# Fitting a minibinder to a bacterial DUF995 protein

A tryptophan stands out at this site on a bacterial DUF995 domain-containing protein. It shares a set of strands with tyrosines, a phenylalanine and several charged residues, and a loop beside it carries a pair of prolines.

The target sequence is: MALSLEDLHVEDGDEVAVEHIPTALTAASLAYDDGATQRFESGGDTTYVEHGRPTRGEWYLDDDGRFWSFWPPSYRACYDLRWIVKDGKVVGLSFIEVGRQSRFDGRYQ

The starting binder, a helical design of 64 residues, is: GKEEKREKAKELYRFMNDKLGLSKLKKDIFEYALELLEEGEEEKHDEAINWLRQYGIEYFESLQ

Backbone model:
């Protein structure tokens, strides 16, 4: 586990500050509402698992500090990240795609 | 033609989504591939077909 998220003072729906994005992504696996899970690794790998089947991709921050995912051979998506907070505790992340507004809400496991 | 391939890809996506329940990630990938097919530079069409194949549309290609 990377740096503790308990030291953050954020409210539900707040944007994840750029300096916190790697810690937020890599803190733990995320479970999404449809039962899929995803793990982000500090080296830039990510694995999305659905019905027991993994799909491997990559993640990175661009020069402007924006978060991207890459799914071979050529799908790239940029997301705004927001905190999910319940009872004063960070419990997960919302990924909101720039443009299409596709949305993933994940809870830390 | 290209337009026929686009319509067949859309029909396959709807069929697979309705029958198999595609995950949200796979839906997003498939919809991006369909956008490439609709926006229509020829090299983007080949890219879109490769994505559809890679992410579970091999059946559709085998029928063509």
């Amino acid at each position: 586990m990377a740096l503790s998220l308990e030291d953050l003072h954020v409210e539900d729906g707040d944007e994840v500050a750029v300096e916190h994005i790697p810690t937020a992504l890599t803190a733990a696996s995320l479970a999404y509402d449809d039962g899929a899970t995803q793990r982000f690794e500090s080296g830039g790998d990510t694995t999305y698992v659905e019905h027991g089947r993994p799909t491997r991709g990559e993640w990175y921050l661009d020069d402007d500090g924006r978060f991207w995912s890459f799914w071979p051979p050529s799908y790239r998506a940029c997301y705004d990240l927001r905190w999910i907070v319940k009872d004063g505790k960070v419990v997960g992340l919302s990924f909101i795609e720039v443009g299409r507004q596709s949305r993933f809400d994940g809870r830390y496991q | 033609g290209k337009e026929e391939k686009r319509e067949k890809a859309k029909e396959l996506y709807r069929f697979m989504n309705d029958k198999l329940g595609l995950s949200k990630l796979k839906k997003d990938i498939f919809e991006y591939a369909l956008e490439l097919l609709e926006e229509g530079e020829e090299e983007k069409h080949d890219e879109a077909i490769n994505w559809l194949r890679q992410y579970g549309i091999e059946y559709f290609e085998s029928l063509q």

All structures and binding changes here are computed for each variant, not measured. Each trial makes one replacement in the template, meaning the best binder so far.

## E35I

Does E35I disrupt the binder's association with the target? No, predicted association is essentially unaffected. The starting design has no reliable placement on the target, and the new isoleucine in helix 2 only grazes target Arg100. The template keeps Glu35.

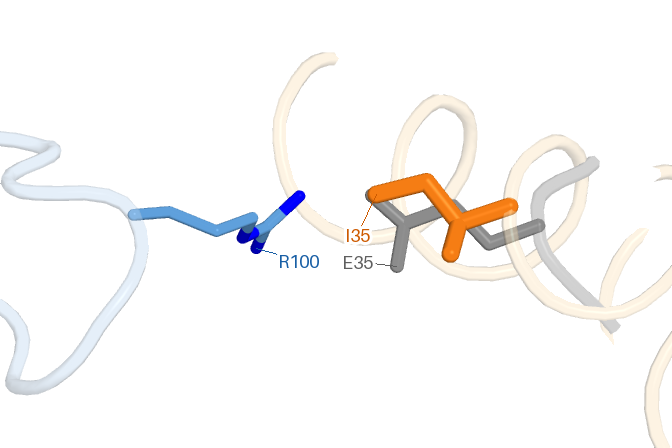
E35I near target Arg100, with the old side chain in gray, the new one in orange and target residues in blue. Here and below, any dashes link polar atoms that lie close in one sampled model; the text follows the consensus of the predictions, so the two can differ.

## Q54K

Does Q54K compromise binding? No, predicted binding stays about level. Lysine adds a positive charge to helix 3, but the binder's placement is uncertain with either residue. Gln54 stays.

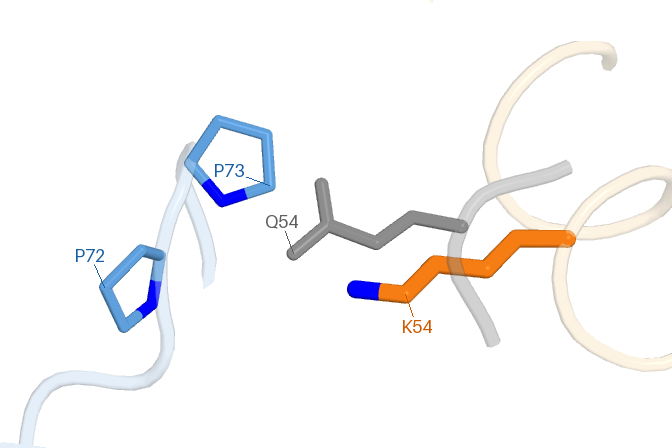
Q54K with target Pro72 and Pro73.

## D28P

Is the D28P variant better, worse or the same as the template for binding? It is predicted to be worse. Neither version docks convincingly, so contacts cannot say why. Proline lacks a backbone amide hydrogen and may unsettle helix 2. Asp28 remains.

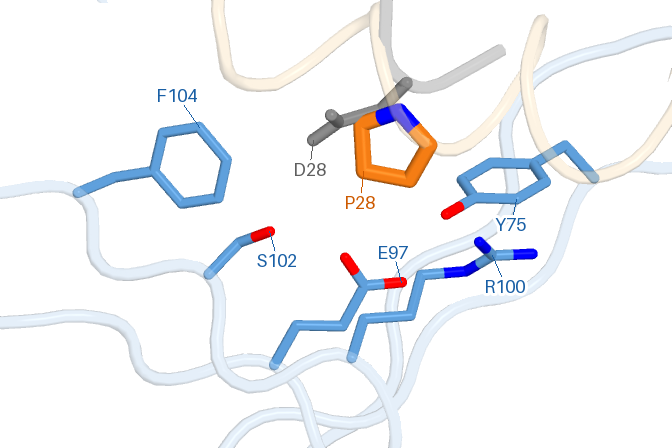
D28P with target Tyr75, Glu97 and Ser102.

## L25V

How does L25V alter the way the binder recognises the target? Modelled recognition worsens, again with no dependable contacts to compare. Valine is shorter than leucine and less suited to a helix, and either trait could matter in helix 2. Leu25 is retained.

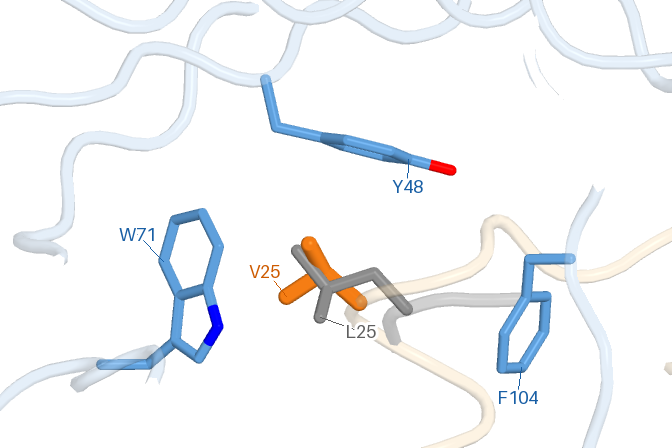
L25V with target Tyr48, Trp71 and Phe104.

## S23T

True or false: would S23T boost affinity? True, predicted affinity goes up, and the binder now takes a definite position. From its loop, Thr23 rests against target Asp34, Ala36 and Glu50. It forms hydrogen bonds with target Tyr48 and Glu50, and a backbone hydrogen bond also links it to Glu50.

Threonine keeps serine's hydroxyl and adds a methyl group, which probably improves packing and steadies the loop. S23T enters the template.

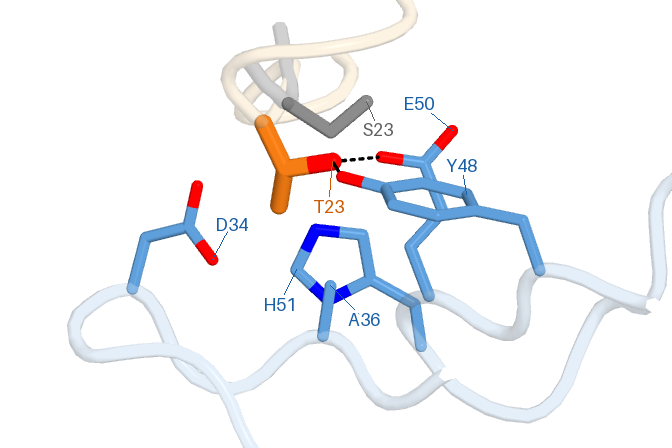
S23T among target Asp34, Ala36, Tyr48 and Glu50.

## I29M

Does I29M disrupt association? No, computed association is much the same. In helix 2, both isoleucine and methionine lie against target Trp71 and Tyr75, suggesting that these rings accept more than one hydrophobic shape. The template keeps Ile29.

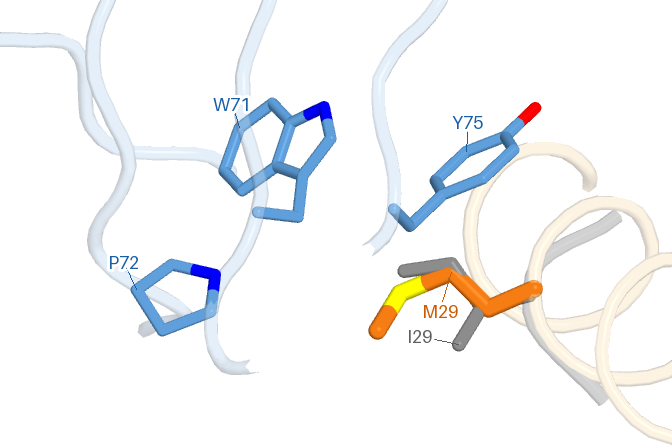
I29M beside target Trp71, Pro72 and Tyr75.

## L22A

Does L22A compromise binding? No, predicted binding is intact. This loop residue only brushes target Glu50 as either leucine or alanine, so the larger side chain seems to add little to the interface. With nothing gained, Leu22 stays.

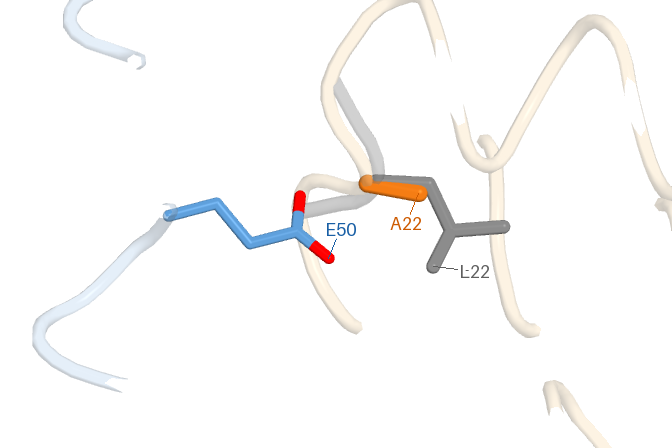
L22A near target Glu50.

## I29T

Is the I29T variant better, worse or the same for binding? Far worse, by prediction. Binder Ile29 leans on target Trp71 and Tyr75, whereas the threonine variant has no reliable placement. Since methionine is tolerated, the likely problem is putting a smaller, polar side chain against aromatic rings. Ile29 remains.

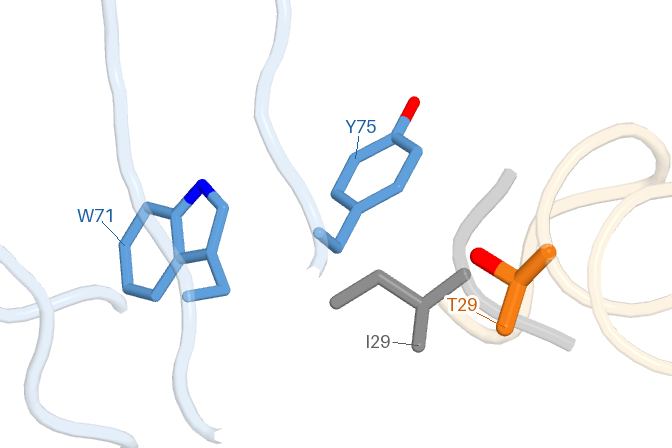
I29T laid onto the earlier design's pose, with target Trp71 and Tyr75.

## D28N

How does D28N alter recognition? Predicted recognition worsens. Binder Asp28 forms a hydrogen bond with target Ser102 but lies near the like charge of target Glu97, so a neutral amide might seem helpful. Instead, the docking becomes uncertain.

Aspartate may be the better partner for that serine, or may stabilise the start of helix 2. Either reading also fits the proline result. Asp28 is kept.

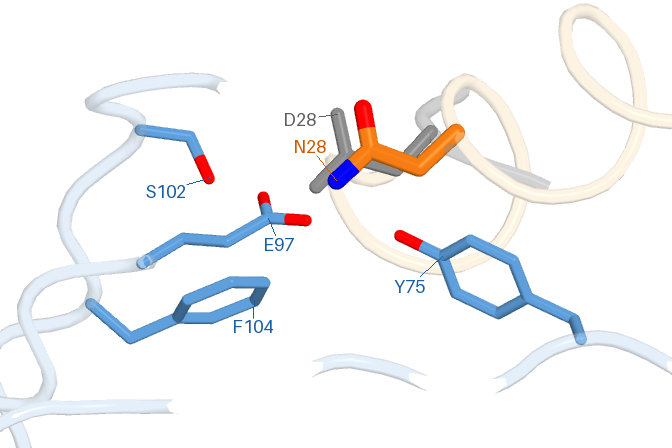
D28N with target Tyr75, Glu97, Ser102 and Phe104.

## T23N

True or false: would T23N boost affinity? False; predicted affinity goes down. Threonine's packing and its hydrogen bonds to target Tyr48 and Glu50 give way to an ill-defined complex. With serine and asparagine both behind, polarity alone appears insufficient, and the branched shape probably matters. Thr23 stays.

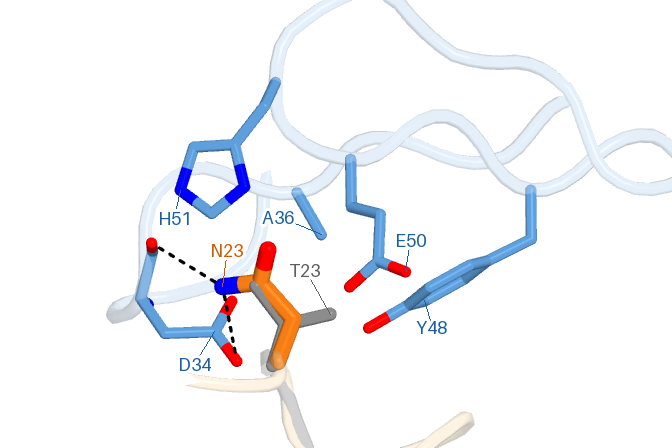
T23N among target Asp34, Ala36, Tyr48 and Glu50.

## K24S

Does K24S disrupt association? Yes, modelled association is severely disrupted. At the start of helix 2, Lys24 lies along target Ser102, Arg103 and Phe104, with a hydrogen bond to Ser102 and a backbone hydrogen bond to target Asp34. The serine variant cannot be placed with confidence, plausibly because its side chain is too short to span that surface. The template retains Lys24.

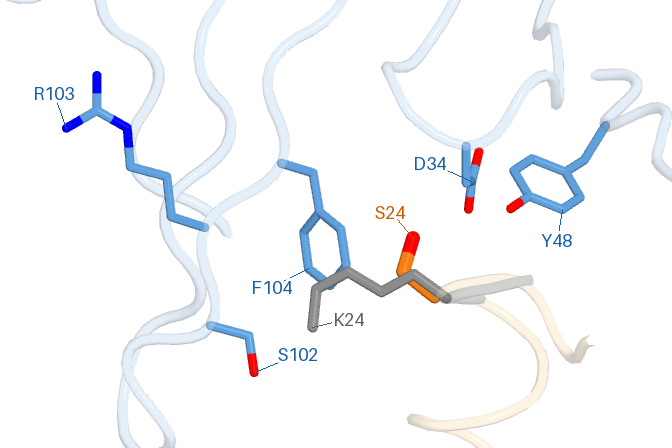
K24S with target Asp34, Ser102, Arg103 and Phe104.

## K19N

Does K19N compromise binding? It doesn't; it is predicted to strengthen it. Neither residue at this helix 1 position makes lasting contact with the target. Elsewhere, binder Asp28 gains packing against target Tyr75, while binder Leu20 loses a backbone hydrogen bond to target His51. These shifts do not clearly explain the gain, which may be indirect. K19N joins S23T in the template.

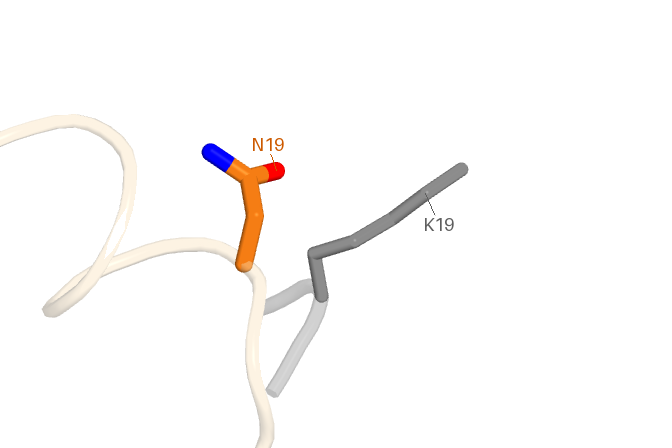
K19N, with no target residue close enough to be drawn.

## A48I

Is the A48I variant better, worse or the same for binding? It is predicted to be far better. Ala48 in helix 3 has no consistent partner on the target, but isoleucine reaches target Pro73, whose nonpolar ring suits a larger hydrophobic side chain.

Other contacts shift too. Binder Lys24 gains a backbone hydrogen bond to target Tyr48, binder Trp51 meets target Thr55, and binder Tyr55 forms a hydrogen bond with target Glu50. Binder Lys26, Asp28 and Ile29 lose packing against target Glu50, Tyr75 and Trp71, respectively. The benefit may come from both the new contact and this resettling. A48I is carried forward.

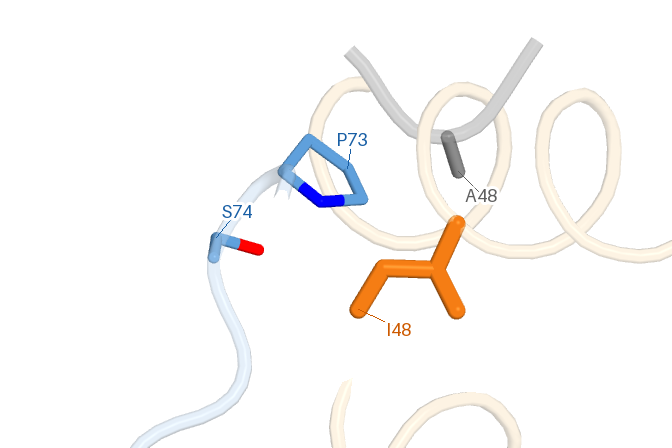
A48I beside target Pro73 and Ser74.

## E58K

How does E58K alter recognition? Computed recognition is about unchanged. Glu58 in helix 3 forms a salt bridge with target Arg53, while lysine finds no steady partner. That arginine instead gains backbone hydrogen bonds with binder Leu20 and Gly21 and a hydrogen bond with binder Tyr55. Meanwhile, target His51 loses its contacts with binder Gly21 and Tyr59. The gains and losses seem to cancel, and Glu58 stays.

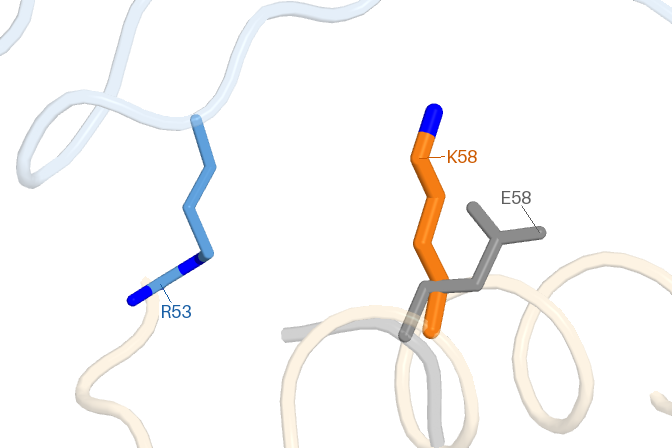
E58K near target Arg53.

## L25Y

True or false: would L25Y boost affinity? False; predicted affinity drops sharply. Binder Leu25 nestles against target Tyr48, Trp71 and Phe104. Tyrosine keeps these partners and adds target Tyr75, and binder Lys26 gains packing against target Glu50.

However, binder Thr23 loses its packing against target Ala36 and its backbone hydrogen bond to Glu50, and binder Lys24 loses its backbone hydrogen bond to target Tyr48. The bulky ring probably pushes the neighbouring segment out of place, so touching more residues need not mean a better fit. Leu25 remains.

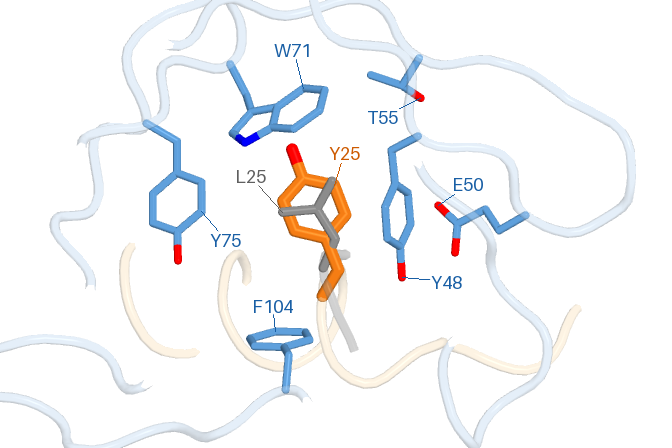
L25Y among target Tyr48, Trp71, Tyr75 and Phe104.

## E58R

Does E58R disrupt association? No, predicted association is largely unaffected. Like lysine, arginine gives up the salt bridge and makes no lasting target contact. Target Arg53 again bonds with binder Leu20, Gly21 and Tyr55, while target His51 loses binder Gly21 and Tyr59. Both charge reversals suggest that the salt bridge is dispensable. The template keeps Glu58.

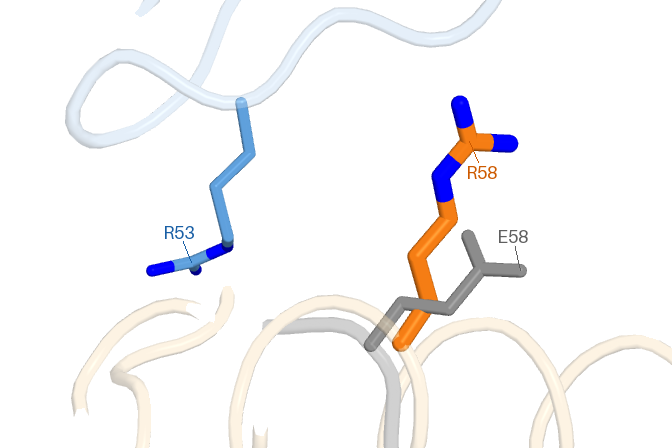
E58R near target Arg53.

## K19N + S23T + A48I

The best design overall carries K19N + S23T + A48I. It is predicted to bind far better than the start, and its interface is modelled with confidence.

Its sequence is: GKEEKREKAKELYRFMNDNLGLTKLKKDIFEYALELLEEGEEEKHDEIINWLRQYGIEYFESLQ

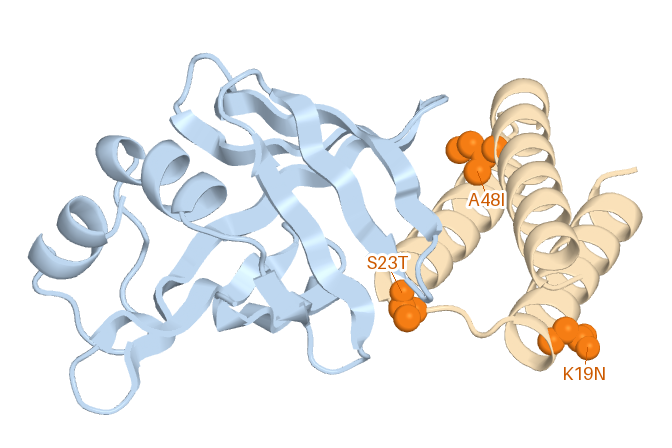
The whole final complex, with the target in pale blue, the binder in pale orange and the side chains of K19N + S23T + A48I as orange spheres.

## What this target wants from a binder

The predictions favor an interface built around binder positions 23 to 25. Threonine at 23 combines packing with hydrogen bonds to target Tyr48 and Glu50. A long lysine at 24 lies along target Ser102 to Phe104, and leucine at 25 fits against target Tyr48, Trp71 and Phe104.

Around this core, they favor aspartate at binder position 28 for target Ser102, a sizeable hydrophobic residue at 29 for target Tyr75, and isoleucine at 48 to reach target Pro73. Asparagine is preferred to lysine at binder position 19, although it makes no steady target contact. Binder positions 22 and 58 tolerate the replacements tried.

The predictions argue against serine or asparagine at binder position 23, serine at 24, valine or tyrosine at 25, proline or asparagine at 28, and threonine at 29. Added bulk appears useful where it reaches an unmet nonpolar surface, and costly where it displaces backbone hydrogen bonds to the target.